# Editing a minibinder against a DUF3887 domain-containing protein

Target, a DUF3887 domain-containing protein from Deinococcus puniceus: MNTHTPQQAVTEFLTLWQAGAYNEMARLLPKQGTPLKKQPVGKVRQTYRVRTLQTFVVLAAADTDPAAANVDVQLVYAEAGELHFKRWRFRMVHFGKGEQPVPRNRAQGRWKPQATYLLPDPPALRA

Starting minibinder, 67 residues: QEEEEEESSLTRSGLKKLIKKYLKKVKSPKNRKLLRQARRYLDNNTNPDNDILRLILALIKVLKKKD

Predicted structure:
């Protein structure tokens, strides 16, 4: 049985972004909408496809509850021909059947990025 | 061995020297622009931590490889 970690899930997601594999990225996101649960193609288009991810570093993970963790990352991406050095926080949720959060010790769950947040840059990163 | 050499120069000044070296070799205007922006980032970030230094090293390698 493979134990899926929030760090591993973020690495998988960012690797797909770096490769420009946007359809595969959408499959790793939680489905949204009721009654038709849809892949969030709009979020991929609006957040990820507009940027070319050059490289990344997964920084730290912190558990926030039995079914959720924050994973911080450092990104370098190009947008409109300009480099951006950003820190993002992925709120990762361990989803079981029917997209319901389940504790991380449940073998059938998978970690998916539920939300992303822009973190403040350290003062040395702000010129 | 190449990886060891690049890690031994993993400092702000070492990465600026590496960018200078690759600006002589990289031909693509797009990639040259991104290398100059990485240099500008190092000019503006006086005390980058090791994660940022590794990130910039990885960026430089990606831009050289694409050229």

The site is mostly β-strand, spanning target Q54 to L59, Q74 to V76 and E82 to R87, with helix residue Q18 and loop residues such as G81 and A124 at its edges. Binder helix 3 lies along target G81 to F85, while helix 4 crosses the strands around target T55 and V76.

Nothing here is measured in a laboratory: the structures are predicted, and each effect is judged from a computed interface score. Every round edits the binder and is compared with the working design, the best up to that point.

## 1. D51E, I52A and L55F

Together, D51E, I52A and L55F are inferior by the score, and the complex can no longer be placed reliably. All three lie in helix 4, where D51 meets target L59, I52 meets target L125, and L55 nestles among target T55, F56, V57, Q74, V76 and F85. A rigid ring may fit that patch poorly, but the other edits could equally be responsible.

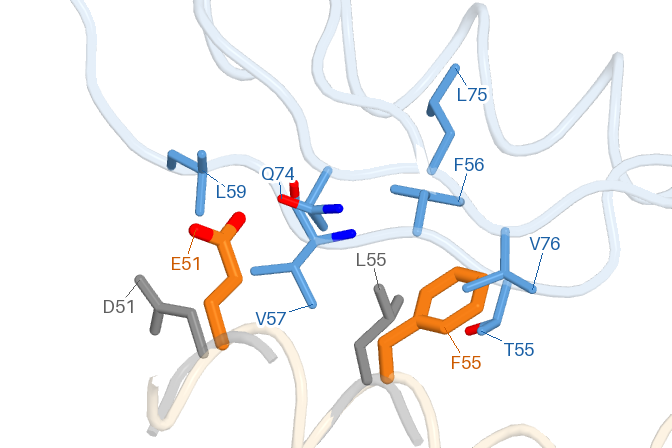
L55F and D51E laid onto the earlier pose near target T55, V57, L59 and V76, with old side chains gray, new ones orange and target residues blue. These views use one predicted model apiece and draw its polar contacts as dashes; the discussion ignores those that don't recur across predictions.

## 2. L55M

L55M leaves the score essentially level, so leucine stays. Methionine keeps the contacts with target V57, Q74, V76 and F85 but gives up target T55 and F56. A flexible hydrophobic chain of similar size apparently covers enough of the patch.

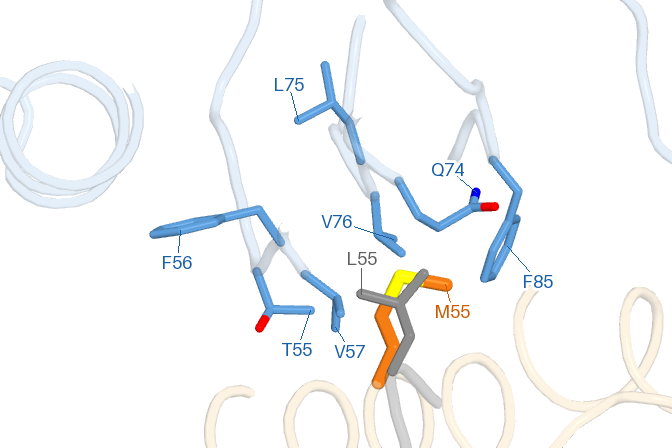
L55M beside target T55, F56, V57, Q74, V76 and F85.

## 3. L55K

L55K brings a predicted loss, with no dependable binding mode. Lysine is about as long as methionine but ends in a charge. Since methionine is tolerated, the likely cost is removing water from that charge among target V57, V76 and F85.

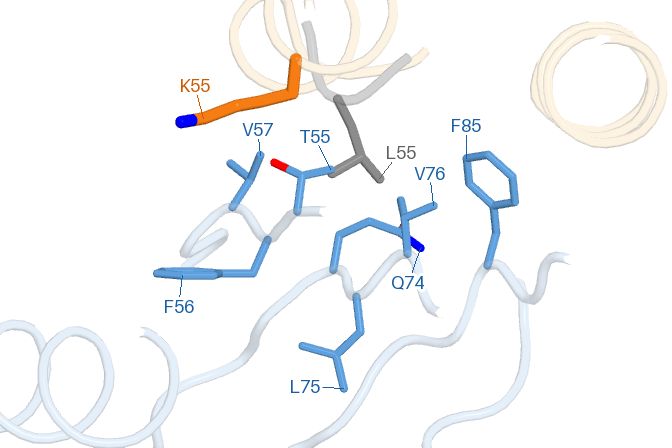
L55K with target V57, Q74, V76 and F85.

## 4. A38D and L55M

Pairing A38D with L55M is inferior by the score and leaves the docking uncertain. L55M alone is neutral, which points to A38D. In helix 3, A38 just grazes target L83, and a carboxylate there could be unwelcome beside the leucine or could unsettle the helix.

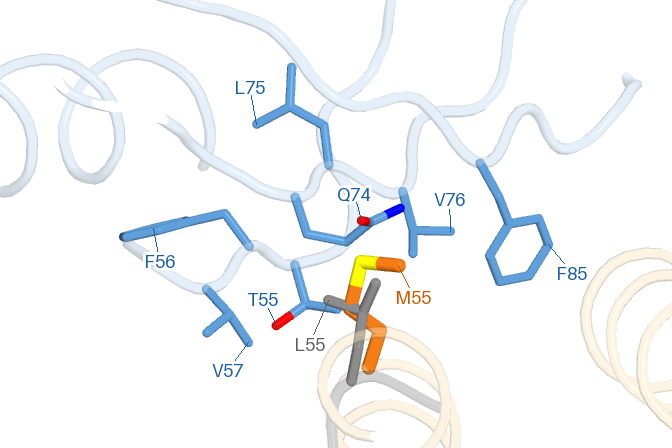
L55M laid onto the earlier pose near target V57, V76 and F85.

## 5. N44D

N44D is a predicted loss, again without a trustworthy pose. N44, in helix 3, only brushes target A124, so its contacts do not explain the result. Aspartate has nearly the shape of asparagine, making the added negative charge a possible cause.

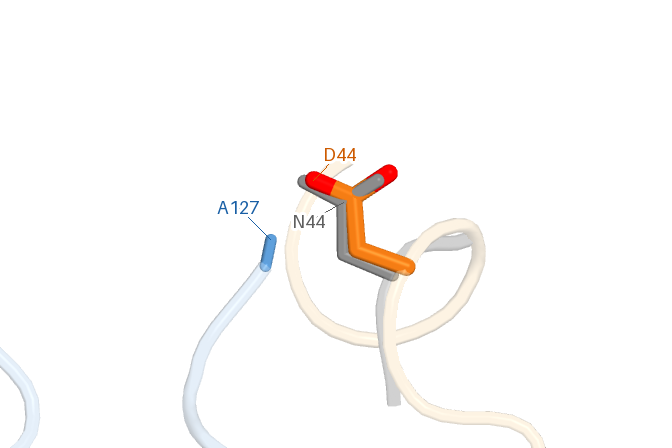
N44D laid onto the earlier pose near target A127.

## 6. L59H

With L59H the design is inferior by the score, and its placement becomes unreliable. Binder L59, one turn along helix 4 from L55, rests against target Q54 and V76. A flat, polar imidazole is probably a poor substitute for leucine against the valine.

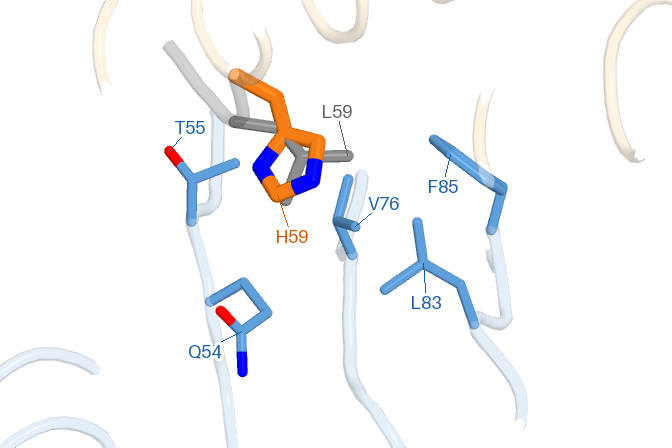
L59H among target Q54, T55, V76, L83 and F85.

## 7. D49R

D49R makes no appreciable difference to the score and is not kept. Loop residue D49 has no consistent target partner, whereas arginine hydrogen-bonds to the backbone of target V58.

The binder also shifts. Its K30 contacts and forms a salt bridge with target E82, and its I52 reaches target V57. Meanwhile, binder K33 loses its salt bridge to E82, and Q37 loses hydrogen bonds to E82 and the target L83 backbone. These exchanges seem to cancel.

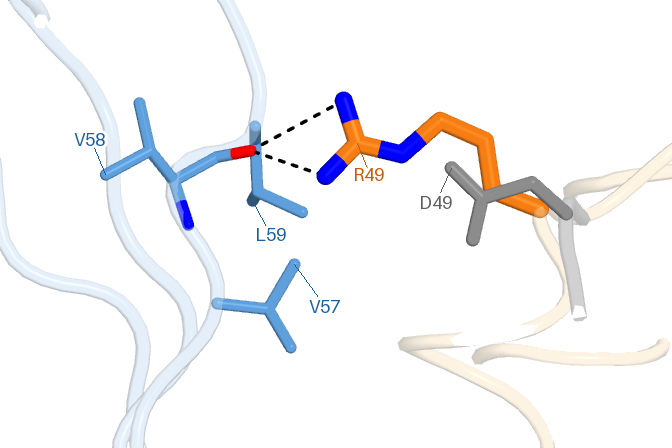
D49R near target V57, V58 and L59, with the old binder laid onto the new pose.

## 8. D49K, L55M and I56K

The combination of D49K, L55M and I56K gives a predicted loss and no well-defined complex. L55M is neutral alone, as is a different positive residue at 49. Suspicion therefore falls on I56K, which puts a charge where helix 4 meets the ring of target F85, although it is not tested separately.

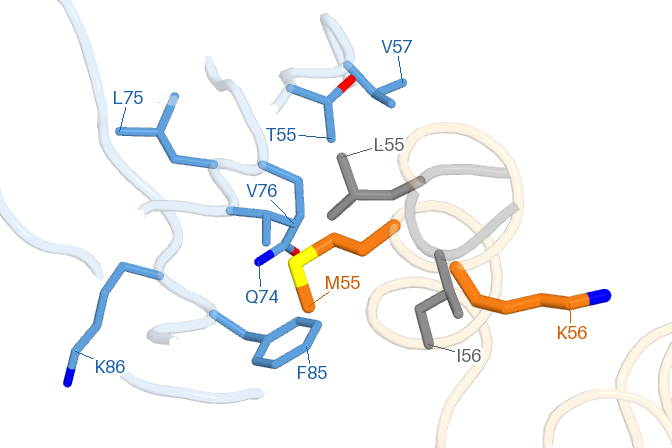
L55M and I56K near target V57, V76, F85 and K86.

## 9. Q37I, Y41R and D49P

Q37I, Y41R and D49P together are inferior by the score, with the binder's position left in doubt. Isoleucine cannot make the hydrogen bonds from Q37 to target E82 and the backbone of target G81 and L83. Arginine replaces the aromatic ring that lies against target F85, and proline constrains the loop. Any of these could contribute.

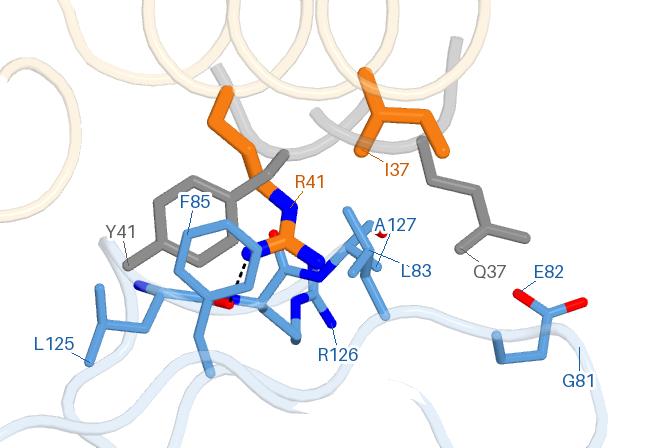
Y41R and Q37I with target G81, E82, L83 and F85.

## 10. I52H and L59Q

I52H with L59Q produces a predicted loss, and no convincing pose emerges. Both make helix 4 more polar, at contacts with target L125 and with target Q54 and V76, respectively. The result agrees with round 6 in suggesting that binder position 59 prefers a hydrophobic residue, though I52H may share the responsibility.

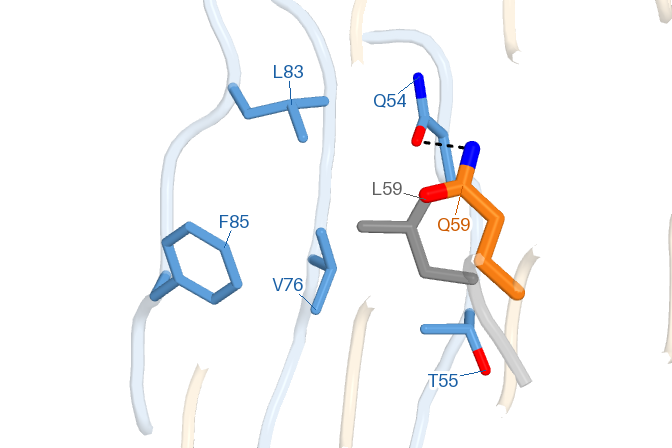
L59Q beside target Q54, T55 and V76.

## 11. V62Q and K66R

V62Q and K66R together are superior by the score, and both enter the working design. Near the end of helix 4, V62 only skims target Q54, while glutamine also reaches lightly to target Q18 and T55. Arginine preserves the hydrogen bond that K66 makes to Q54, and binder L59 loses its contact with target V76.

Long polar side chains plausibly suit this polar edge, but the contact changes are modest and neither edit can be credited alone.

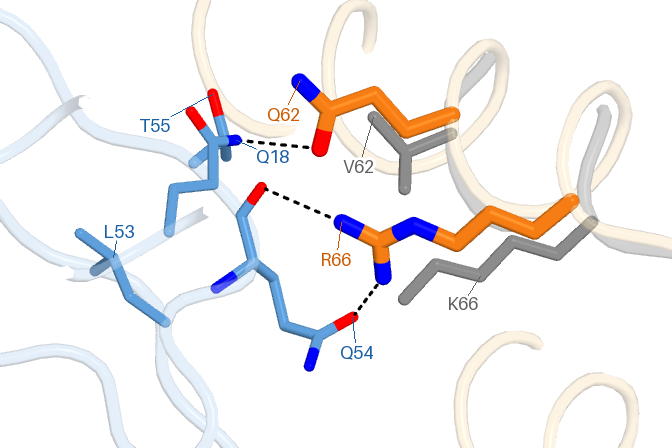
K66R and V62Q near target Q18, Q54 and T55.

## 12. D51S

D51S yields a predicted gain and is carried forward. At the start of helix 4, aspartate lies against target L59, whereas serine hydrogen-bonds to target R87. The small hydroxyl probably helps by engaging the arginine while removing a charge from beside a leucine.

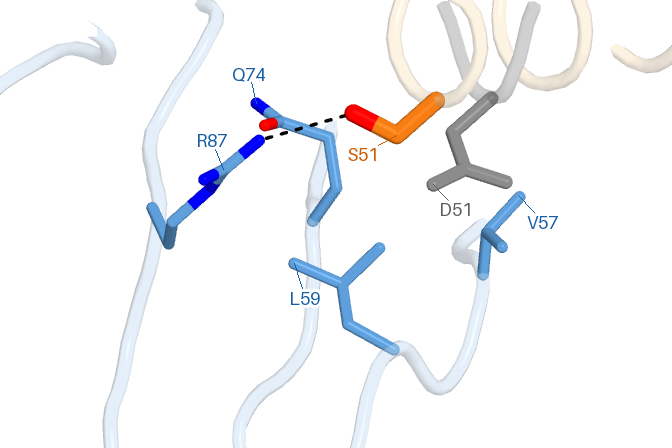
D51S with target V57, L59, Q74 and R87.

## 13. K33Y, Y41W and Q62E

K33Y, Y41W and Q62E cause a large predicted loss. In the working design, K33 now only grazes target G81, and Q62 hydrogen-bonds to target Q18. Tyrosine makes glancing contact with target G81 and E82, tryptophan still meets target F85, and binder S51 gains a hydrogen bond to target Q74.

Glutamate loses the bond to Q18, merely brushing it and target Q54. That is the clearest change, but the larger aromatic residues may also carry a cost.

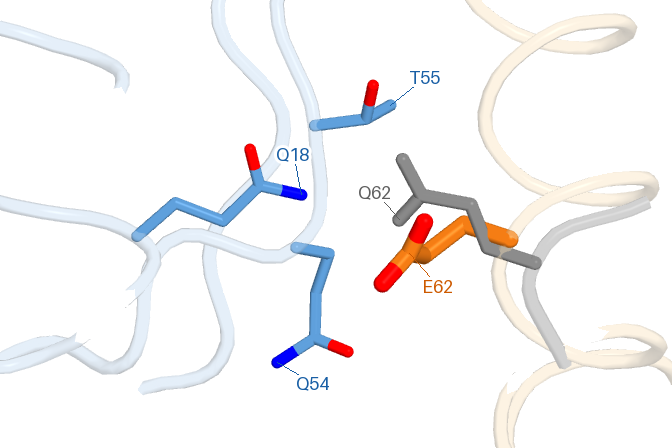
Q62E near target Q18, Q54 and T55.

## 14. Q62S and R66N

Q62S with R66N is inferior by the score. Neither shorter side chain keeps a regular target contact, so the hydrogen bonds to target Q18 and Q54 disappear, suggesting that reach matters here. Binder A58 gains contact with target T55, but binder N45, S51 and L55 let go of target L125, R87 and F85, respectively.

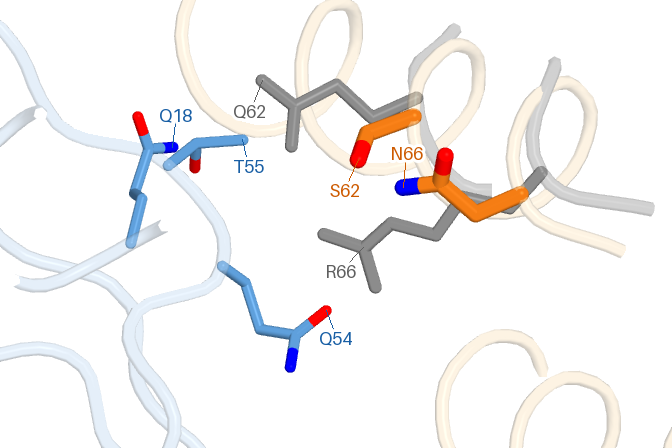
Q62S and R66N facing target Q18, Q54 and T55.

## 15. L34F and Q37R

Introducing L34F and Q37R results in a predicted loss. Phenylalanine retains the contact with target L83. Arginine lies against target A78, G81 and L83 but makes none of the glutamine's hydrogen bonds, even with acidic target E82 nearby.

The pose moves: binder I52 trades target Q74 for F85, and binder L59 meets target T55. The salt bridge from binder D49 to target R87, present in the working design, is lost, as is N45's contact with target L125. Either bulkier residue could drive the shift.

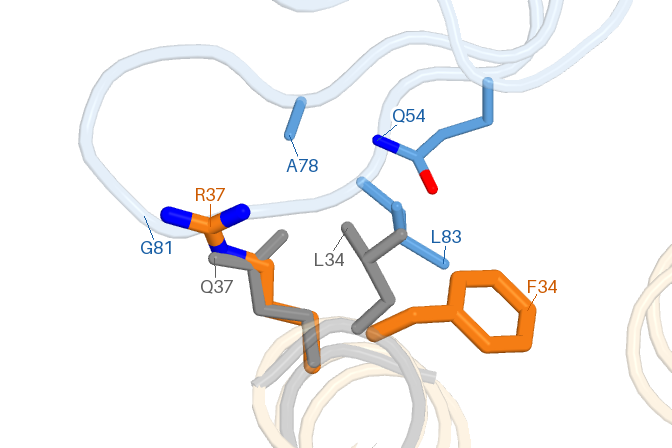
Q37R and L34F near target Q54, A78, G81 and L83, with the old binder laid onto the new pose.

## 16. N47L and L63Q

With N47L and L63Q, the design is far inferior by the score. Loop residue N47 only skims target A124, while leucine settles against target L125. Position 63, in helix 4, grazes target Q54 before and after.

Binder N45 loses L125, and Q37 loses its hydrogen bond and packing with target E82. The new hydrophobic contact may simply displace an existing one, but the contacts do not fully account for a loss this large.

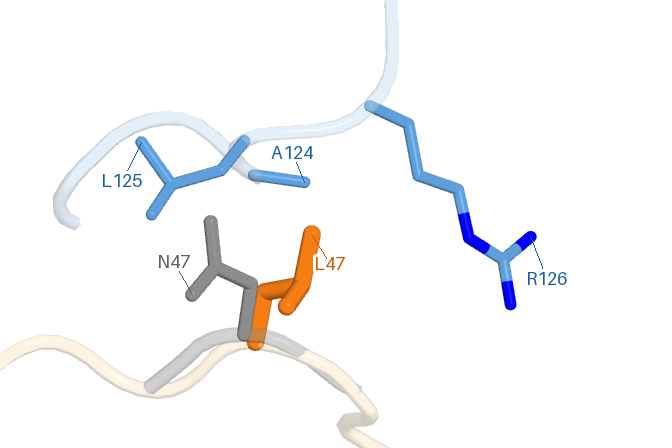
N47L beside target A124, L125 and R126.

## 17. K25V, L34M and I52L

K25V, L34M and I52L deliver a large predicted gain, and all three join the working design. Methionine at 34 keeps target L83 and extends to target Q54, possibly because an unbranched chain can reach both. Leucine at 52 meets target Q74 as isoleucine does, and generally favors a helix more. Position 25, in helix 2, has no lasting target contact with either residue, so any effect is probably indirect. The gain cannot be assigned to one edit.

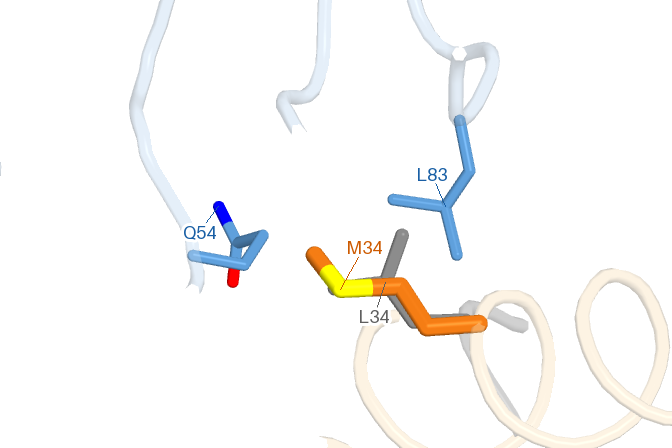
L34M with target Q54 and L83.

## 18. L55K

On this working design, L55K is far inferior by the score. Leucine contacts target T55, F56, V57, Q74, L75, V76 and F85, of which lysine retains only T55 and V57.

The binder shifts, with K33 forming a salt bridge to target E82 and S51 meeting target V57. Binder M34 leaves target Q54, Q37 loses its bond to the target G81 backbone, and R40 loses a salt bridge to E82. As in round 3, the patch appears not to accept a charge.

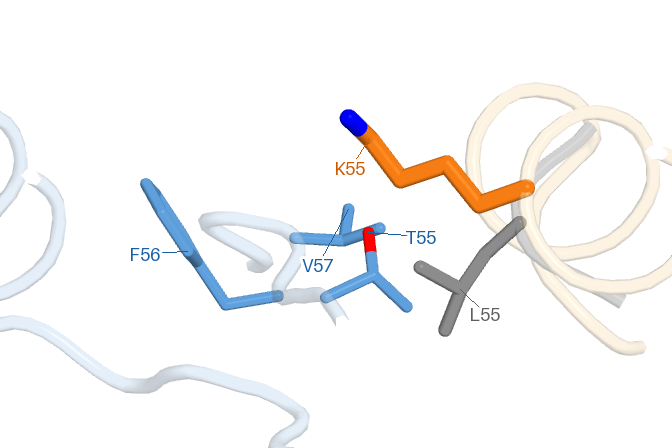
L55K near target T55, F56 and V57, with the old binder laid onto the new pose.

## 19. Q37M

Q37M incurs a large predicted loss. Methionine fills the space beside target G81, E82 and L83 but forms none of the amide's hydrogen bonds. Binder M34 gains target A78 and R40 bonds to the G81 backbone, while binder D49 and S51 lose target R87 and binder R54 loses target V57. This single edit suggests that the hydrogen bonds of Q37 help position the whole binder, and that similar size is not enough.

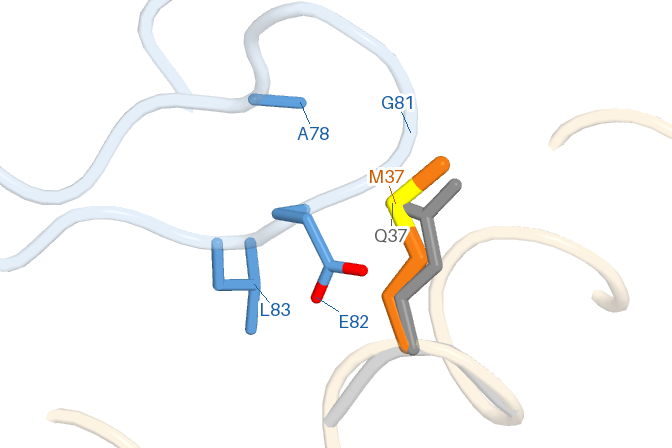
Q37M near target A78, G81, E82 and L83, with the old binder laid onto the new pose.

## The best design

The best design comes from round 17 and carries K25V, L34M, D51S, I52L, V62Q and K66R. It is far superior to the start by the score, and its interface is predicted with confidence.

Final sequence: QEEEEEESSLTRSGLKKLIKKYLKVVKSPKNRKMLRQARRYLDNNTNPDNSLLRLILALIKQLKKRD

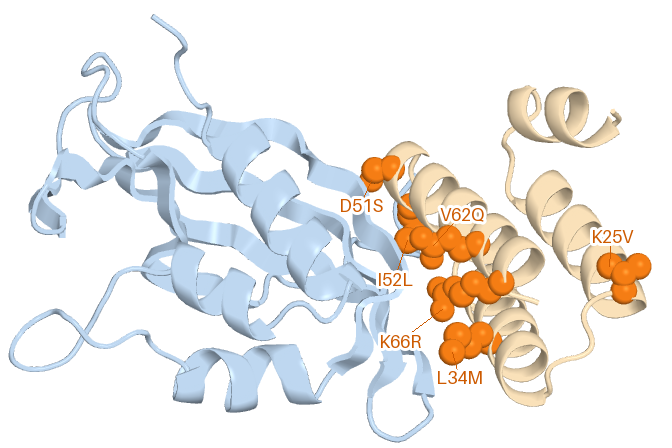
The whole final complex, with the target pale blue, the binder pale orange and side chains that differ from the start as orange spheres.

## What this target wants from a binder

The predictions favor a hydrophobic center on helix 4. Binder L55 covers the patch around target V57, V76 and F85, with methionine tolerated in the starting design. Binder L59 meets target Q54 and V76, and binder I56 and Y41 lie against target F85. Beside them, M34 spans target Q54 and L83, and L52 meets target Q74, although these two are supported only as part of a combination.

Around that center, the predictions favor well-placed polar groups. Binder Q37 bonds to target E82 and the backbone of target G81 and L83, flanked by K33 bonding to the G81 backbone and R40 pairing with E82. Small, neutral S51 and acidic D49 engage target R87. At the far end of helix 4, long polar Q62 and R66 reach target Q54.

The clearest things to avoid, as modelled, are lysine at binder position 55, histidine at 59, aspartate at 44 and loss of the amide at 37. Combined edits also caution against charge at 38 or 56 and short side chains at 62 and 66.